Interviewer: The target is a secreted protein, or possibly one domain of it: MWGDHMRKNRIARTAATALLGLGSIAAFAGTAQAEPIDYVRIELVELHCQKNSEGDHDEAYLKITDANGNAVKVWPGNGIKYQTMGTGYVRSMADGNGNAALVLGKEQARTLTLWDYDSIGGDDKLGATLVTGSEVGAETQWRSVEGSGGVYVIGYRVIDI

The starting nanobody, numbered sequentially along its chain, is: EVQLVESGGGLVQPGRSLTLSCAASGFTFSGAATGWYRQAPGKQRELVAAIVNSHIFYIDSVRGRFTISRDNAKNSIYLQMNSLRPEDTALYYCAREDISASSTQVKTYWGQGTQVTVSS

Co-folded model of the target and the binder:
């Protein structure tokens, strides 16, 4: 939810006043003014596992911080909880596209967080990166997502809409 | 108890530099999305710079003049502000997102802010 907040009238949305000290002020969302001018959309492309965190495989899923301060799962789509990822695996993330949380303004940033599902002890964070609306363009952006012993690379595009 | 403490603000002349610091306790900055916001009088709070792992974001008005950094050993983030201008005058806040697998809401922790005034 970086660089987003206080937008008016372009999206029919109830503006919730965040309580200072308890809620987020729209978490890292930047808001210059009340005019949300240029929207872009993140198009998820691929996830590459260069080294899984431990064991044979990770059970990976992706969340994004949205404009409302929510951490929204955006991949895998279609009701699937996670995809297995082992060293050398490449998976399409196309089934996560179309999620409204993937829309942001050109002067905004969002945190992408990759998680390893664990049915017993709570999920582990595999790593995080930033995606910015200013990255709009035809080329796939490749970002390292590192943490907890694993090394992942996420590919995405930022599409003008 | 999670706590963020900013320091380093002050009154400086245009063209001068300041370094802001933010020390954290009760959590680590490593692996977390953290950054600096500012709020000028009569304006909404705006993001200035953010860092997650090795990826950094700056708003256009500060790019090339401000540098965010993180020192994991001291559990601190910094904002080096060079070539300060009167329009950089604001209350500067350090912030850190807390994102858990089990929560649908992001909890953001804020410091109390440190005042930067750029004026002759």
């Amino acid at each position: 939810m970086w660089g987003d907040h206080m937008r008016k009238n372009r999206i029919a949305r109830t503006a919730a006043t965040a309580l200072l000290g308890l809620g987020s002020i729209a978490a890292f969302a930047g808001t210059a003014q009340a005019e949300p001018i240029d929207y872009v959309r993140i198009e998820l492309v691929e996830l590459h596992c260069q080294k899984n965190s431990e064991g044979d495989h990770d059970e990976a899923y992706l969340k994004i911080t949205d404009a409302n301060g929510n951490a929204v799962k955006v991949w895998p789509g279609n009701g699937i909880k996670y995809q297995t990822m082992g060293t050398g695996y490449v998976r399409s993330m196309a089934d996560g596209n179309g999620n409204a949380a993937l829309v942001l303004g050109k002067e905004q940033a969002r945190t992408l967080t990759l998680w390893d599902y664990d049915s017993i002890g709570g999920d582990d964070k595999l790593g995080a990166t930033l995606v910015t609306g200013s990255e709009v363009g035809a080329e796939t952006q490749w970002r390292s997502v590192e943490g907890s012993g694993g090394v992942y690379v996420i590919g995405y595009r930022v599409i003008d809409i | 108890e999670v706590q963020l403490v900013e320091s380093g603000g002050g009154l400086v002349q245009p063209g001068r530099s300041l370094t802001l610091s933010c020390a954290a306790s009760g959590f680590t900055f490593s692996g977390a999305a953290t950054g600096w916001y500012r709020q000028a009088p009569g304006k909404q709070r705006e993001l200035v710079a953010a860092i997650v792992n090795s990826h950094i974001f700056y708003i256009d008005s500060v790019r090339g003049r401000f540098t965010i950094s993180r020192d994991n050993a001291k559990n601190s983030i910094y904002l080096q502000m060079n070539s300060l201008r009167p329009e950089d005058t604001a209350l500067y806040y350090c912030a850190r997102e807390d994102i858990s697998a089990s929560s649908t809401q992001v909890k953001t922790y804020w410091g109390q802010g440190t005042q930067v005034t750029v004026s002759s």

Every structure and effect discussed here is a computed prediction, with no binding measurements behind it.

Classify the predicted effect of Val52Thr in the binder on affinity: enhancing, neutral, or detrimental?

Designer: Detrimental, so the starting design remains our baseline. Val52 rests against the target's Ala128, Thr129 and Leu130, whereas the variant has no reliable predicted placement. Threonine is nearly the same shape, with a hydroxyl replacing one methyl, which suggests that this patch prefers a nonpolar partner.

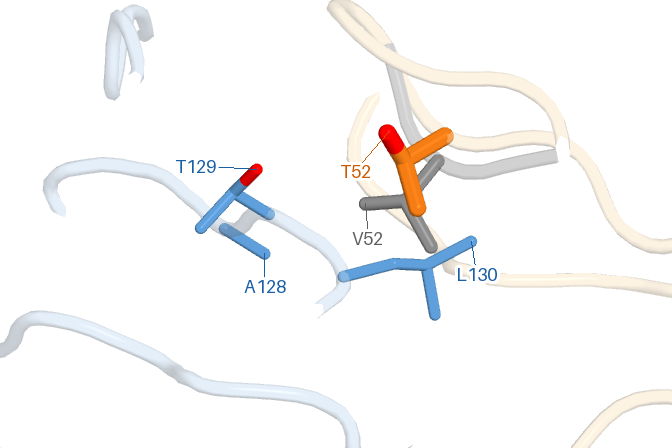
Val52Thr is laid onto the baseline pose beside target Ala128, Thr129 and Leu130, with the old side chain gray, the new one orange and target residues blue. Only one of the repeated predictions is pictured each time, with dashes for its possible hydrogen bonds; a bond that most other predictions lack is treated as absent in the text.

Interviewer: What is your best estimate: does His55Gln with Gln105Arg strengthen, weaken or preserve binding?

Designer: Strengthens, by this estimate, and both enter the baseline. His55 lies against target Thr129 and Arg143 and hydrogen-bonds to the Ser144 backbone. In a shifted pose, Gln55 meets target Leu130 and Arg143 and hydrogen-bonds to that arginine, a natural partner for an amide oxygen. Binder residue 105 only grazes the target before and after. The new bond may explain the gain, but neither substitution is tested alone.

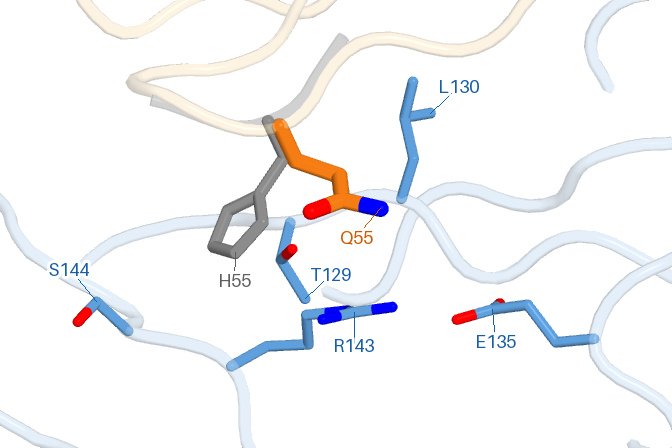
His55Gln is shown with target Thr129, Leu130, Arg143 and Ser144.

Interviewer: Is the variant with Arg105Val and Val106Ile predicted to be the better binder?

Designer: No, predicted far worse, with no dependable pose. In the baseline, Val106 fits against target Thr65, Gly69 and Ala71 and pairs its backbone with that of Gly69, while Arg105 is peripheral. Isoleucine might crowd that fit, though removing the arginine could also matter.

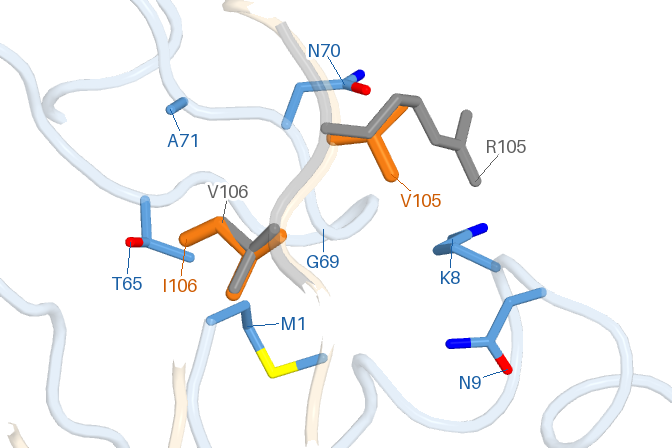
Arg105Val and Val106Ile are overlaid on the baseline pose near target Thr65, Gly69, Asn70 and Ala71.

Interviewer: Claim: the Ile56Thr variant and the baseline bind about equally. True or false?

Designer: False; the variant is predicted to bind better and becomes the baseline. Ile56 has no consistent target contact, and Thr56 only brushes the target's Leu130 and Thr132 as the pose adjusts. Such light contacts do not explain the gain.

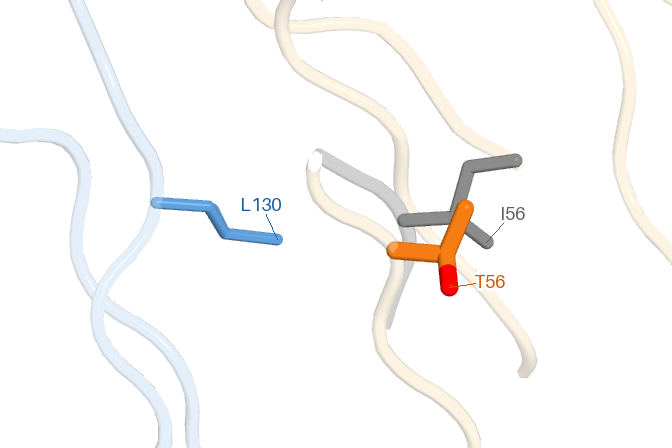
Ile56Thr is shown beside target Leu130.

Interviewer: Say we put Ser100Gly and Ala101Val into the binder. Gain, loss, or no real change?

Designer: A large predicted loss. Both original residues hydrogen-bond through their backbones to target Lys63, and both bonds disappear. Ala101 sits against target Trp115 and Asp123, while Val101 meets Gly122 and Asp123. The pose shifts, and binder Ile99 trades target Thr65 for Ala71. Glycine's flexibility, valine's bulk or both may unsettle this part of CDR3.

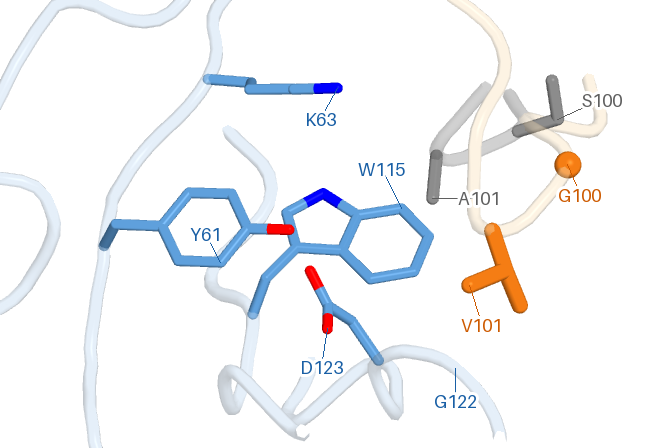
Ser100Gly and Ala101Val appear with target Lys63, Trp115, Gly122 and Asp123.

Interviewer: How would you classify Val52Gln: enhancing, neutral, or detrimental?

Designer: Strongly detrimental in the prediction, which no longer settles on a pose. Valine's compact hydrocarbon against target Ala128, Thr129 and Leu130 gives way to a longer, flexible amide. As with threonine, polarity seems poorly suited here.

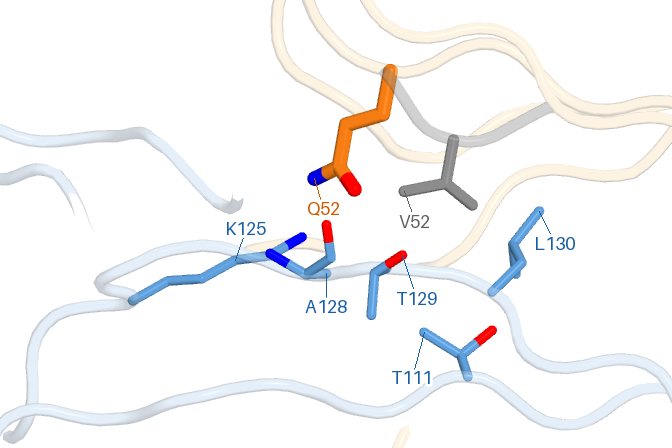
Val52Gln is shown among target Thr111, Lys125, Ala128, Thr129 and Leu130.

Interviewer: Would you estimate that Thr56Arg with Ile99Trp strengthens, weakens or preserves binding?

Designer: Weakens it greatly, by this estimate. Thr56 hardly touches the target, but Ile99 lies across the target's Thr65, Thr111 and Thr113. A bulky indole may not fit over those strand residues. Without a trustworthy pose, though, I cannot separate that from the arginine's added length and charge.

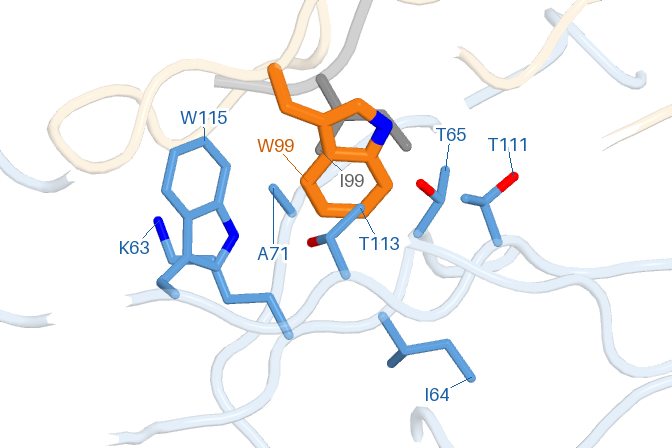
Ile99Trp is shown with target Thr65, Thr111, Thr113 and Trp115.

Interviewer: Is Phe57Thr predicted to give the better binder?

Designer: No, predicted much worse, and its placement is uncertain. The Phe57 ring spans the target's Glu107, Gln108, Ala109 and Thr132. Threonine is probably too small to cover that surface, where even the polar residues offer carbon atoms for a ring to lie against.

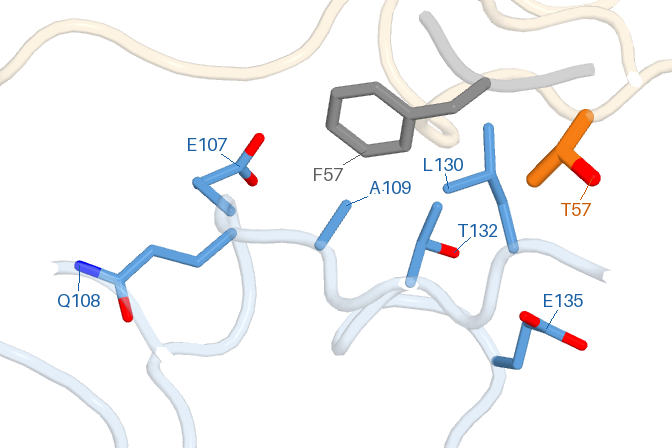
Phe57Thr appears beside target Glu107, Gln108, Ala109 and Thr132.

Interviewer: True or false: the Thr104Arg variant and the baseline bind about equally?

Designer: False; the variant is predicted to bind far worse. Either residue makes the same backbone-to-backbone hydrogen bond with target Ala71, but binder Ile99 loses its contact with target Thr65. Arginine may disturb the loop indirectly, although the contacts hardly account for so large a drop.

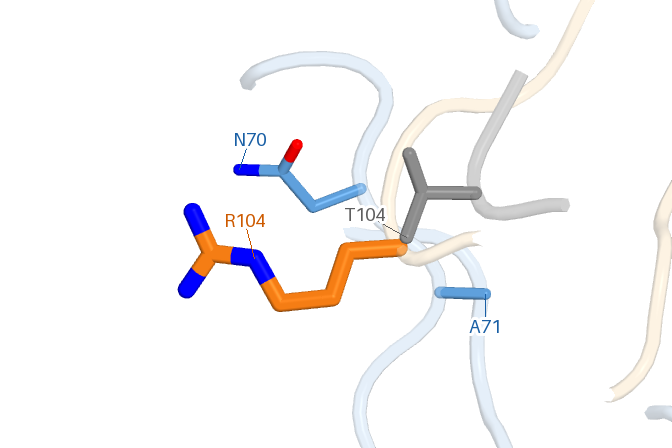
Thr104Arg is shown with target Asn70 and Ala71.

Interviewer: Suppose we introduce Val52Leu and Asn53Asp. Gain, loss, or no real change?

Designer: A predicted gain, and both are carried forward. The pose shifts, with Leu52 covering the same target residues as valine: Ala128, Thr129 and Leu130. Asn53 hydrogen-bonds to the target backbone at Ala128 and Glu146, whereas Asp53 merely skims Ala128. Leucine may fill the patch well enough to outweigh those lost bonds, but the credit belongs to the pair.

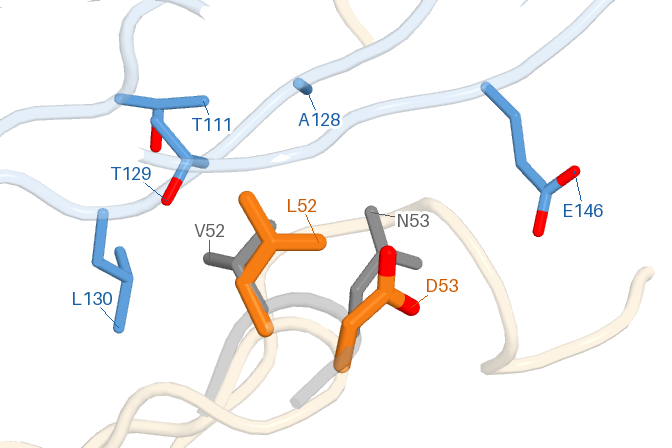
Val52Leu and Asn53Asp appear with target Ala128, Thr129, Leu130 and Glu146.

Interviewer: Classify Leu52Ser: enhancing, neutral, or detrimental?

Designer: Detrimental, by a wide predicted margin. The pose moves, and leucine's packing dwindles to a faint touch on target Ala128. Serine is small and polar, so this again points to a need for hydrophobic bulk at binder position 52.

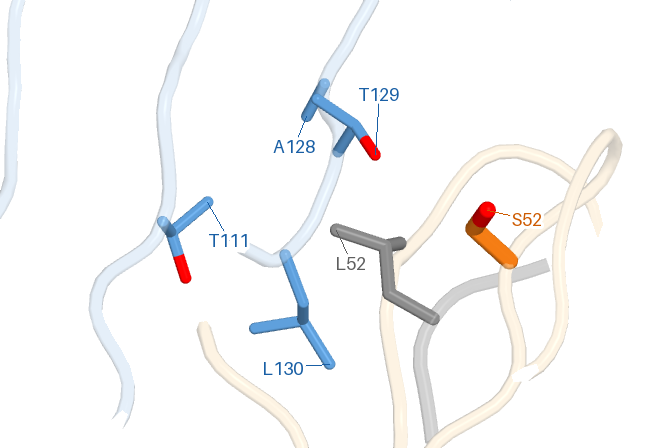
Leu52Ser is shown against target Thr111, Ala128, Thr129 and Leu130.

Interviewer: Your best estimate for Leu52Ile with Ser100Ile: is binding strengthened, weakened or preserved?

Designer: Sharply weakened, by this estimate, with no convincing pose. Isoleucine is still hydrophobic but branches closer to the backbone, so it may fit leucine's patch differently. It also replaces a small serine that lightly touches target Lys63 and Trp115. Either substitution could be responsible.

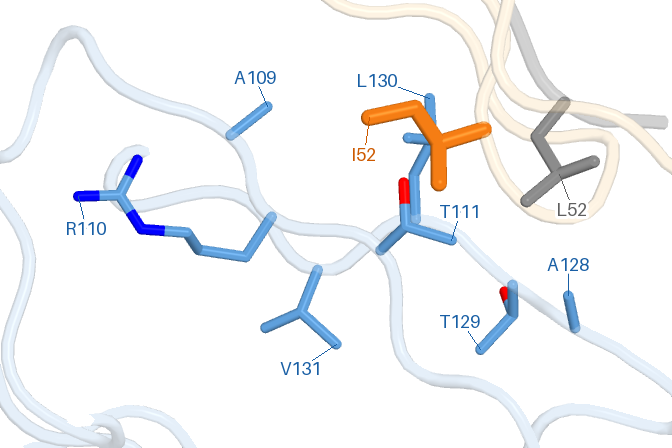
Leu52Ile is laid onto the baseline pose near target Thr111, Ala128, Thr129 and Leu130.

Interviewer: Is the variant with Ala33Gly and Ile99Glu predicted to bind better?

Designer: No, predicted comparable, so the baseline stands. Ala33 contacts target Thr111, while Gly33 just reaches Trp2. Binder residue 99 moves from target Thr65 and Thr111 to Ala71, Thr113 and Trp115, and the glutamate hydrogen-bonds to Thr113. Meanwhile, binder Ala101 loses its backbone bond to target Lys63. The gains and losses may roughly cancel.

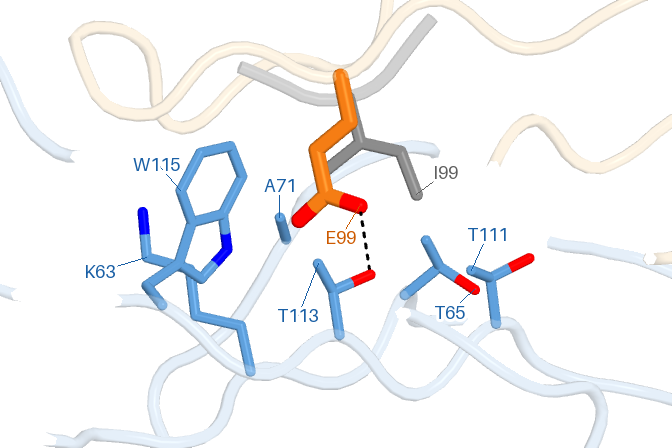
Ile99Glu appears among target Thr65, Ala71, Thr111, Thr113 and Trp115.

Interviewer: Claim: Ala101Phe leaves binding about equal to the baseline. True or false?

Designer: False; predicted binding is far worse. Phenylalanine keeps alanine's contacts with target Lys63, Trp115 and Asp123 and adds Gly122. But the pose shifts: binder Gln55 leaves target Arg143 for a hydrogen bond to Thr129, and binder Ile99 loses target Thr65. Making room for the ring seems to cost contacts elsewhere.

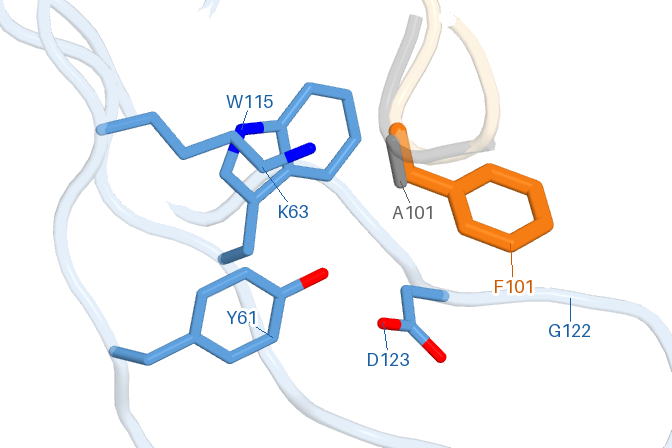
Ala101Phe is shown with target Lys63, Trp115, Gly122 and Asp123.

Interviewer: Say we combine Tyr58Trp and Ala101Thr. Gain, loss, or no real change?

Designer: A large computed loss, with a different pose. Binder residue 58 swaps a glancing contact with target Glu107 for one with Thr132. Thr101 only grazes target Trp115, losing alanine's contacts with Lys63 and Asp123. That fits limited room at position 101, although the new tryptophan may contribute.

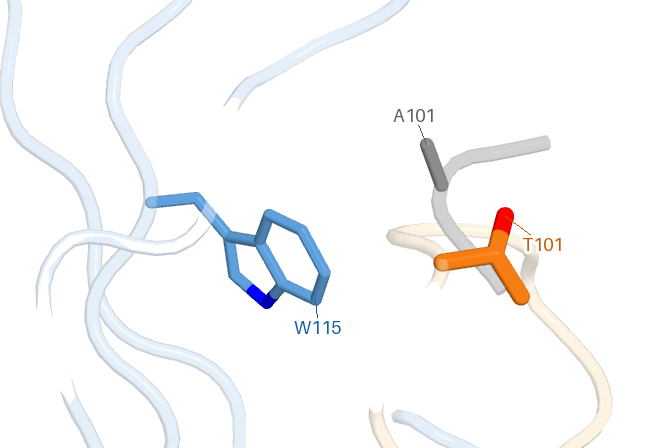
Ala101Thr is shown near target Trp115, with the earlier binder laid onto the variant's pose.

Interviewer: Is Thr56His enhancing, neutral, or detrimental?

Designer: Neutral, as modelled, so threonine stays. Both residues make only marginal contact with target Thr132, which may be why these two polar side chains are interchangeable.

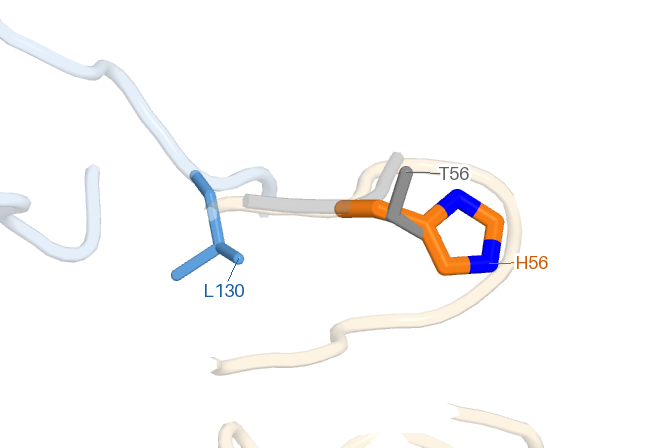
Thr56His appears beside target Leu130.

Interviewer: By your estimate, does Ser100Trp strengthen, weaken or preserve binding?

Designer: Weakens it severely, by this estimate. For all its size, tryptophan only brushes target Lys63 and Trp115, as serine does. The pose shifts, and binder Gln55 loses both its packing and its hydrogen bond with target Arg143. As with Ala101Phe, bulk in CDR3 appears to disturb CDR2.

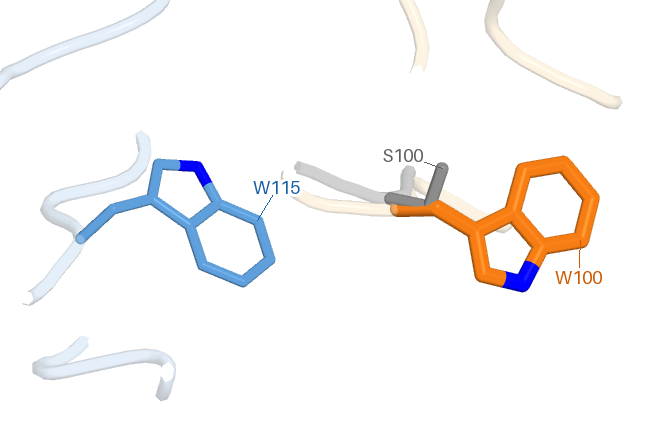
Ser100Trp is shown with target Trp115.

Interviewer: Is the variant with Gln55Ile and Phe57Ser predicted to be the better binder?

Designer: No, predicted far worse. Ile55 lies against target Thr129 and Arg143, but its side chain cannot make glutamine's hydrogen bond. Ser57 retains only target Thr132 from the ring's broad footprint. As the pose shifts, binder Ile99 and Val106 lose target Thr65 and Asn70, respectively. Given Phe57Thr, losing the ring probably contributes, though the shares are unknown.

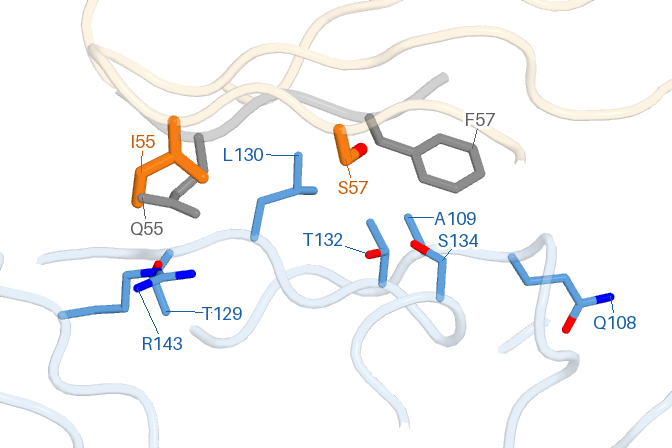
Gln55Ile and Phe57Ser appear with target Ala109, Thr129, Leu130, Thr132 and Arg143.

Interviewer: Which design ranks best overall?

Designer: The one carrying Val52Leu, Asn53Asp, His55Gln, Ile56Thr and Gln105Arg. It is predicted to bind far better than the start, with a confidently modelled interface. Its sequence is: EVQLVESGGGLVQPGRSLTLSCAASGFTFSGAATGWYRQAPGKQRELVAAILDSQTFYIDSVRGRFTISRDNAKNSIYLQMNSLRPEDTALYYCAREDISASSTRVKTYWGQGTQVTVSS

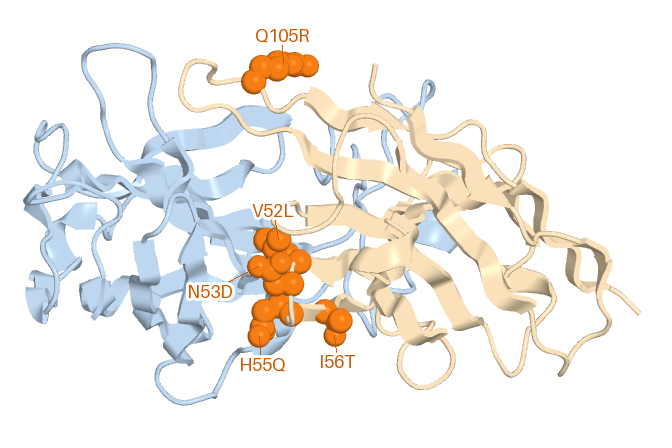
The whole final complex shows the target in pale blue and the binder in pale orange, with side chains that differ from the start as orange spheres.

Interviewer: What does this target want from a binder?

Designer: In CDR2, the predictions favor an aliphatic residue such as Leu52 against target Ala128, Thr129 and Leu130, a hydrogen-bonding Gln55 at target Arg143, and the broad Phe57 ring across target Glu107, Gln108, Ala109 and Thr132. Threonine or histidine suits binder position 56.

In CDR3, they favor small Ser100 and Ala101 near target Lys63 and Trp115, and keeping Thr104 and Val106, whose backbones pair with target Ala71 and Gly69. Binder Ala33, Glu97 and Ile99 gather around target Thr111, though glutamate at 99 is tolerated alongside glycine at 33.

They argue against polar residues at binder position 52, small ones at 57, large aromatics at 100 or 101, and arginine at 104. Judge each substitution across the whole modelled interface, because one that keeps its own contacts can still cost those of another loop.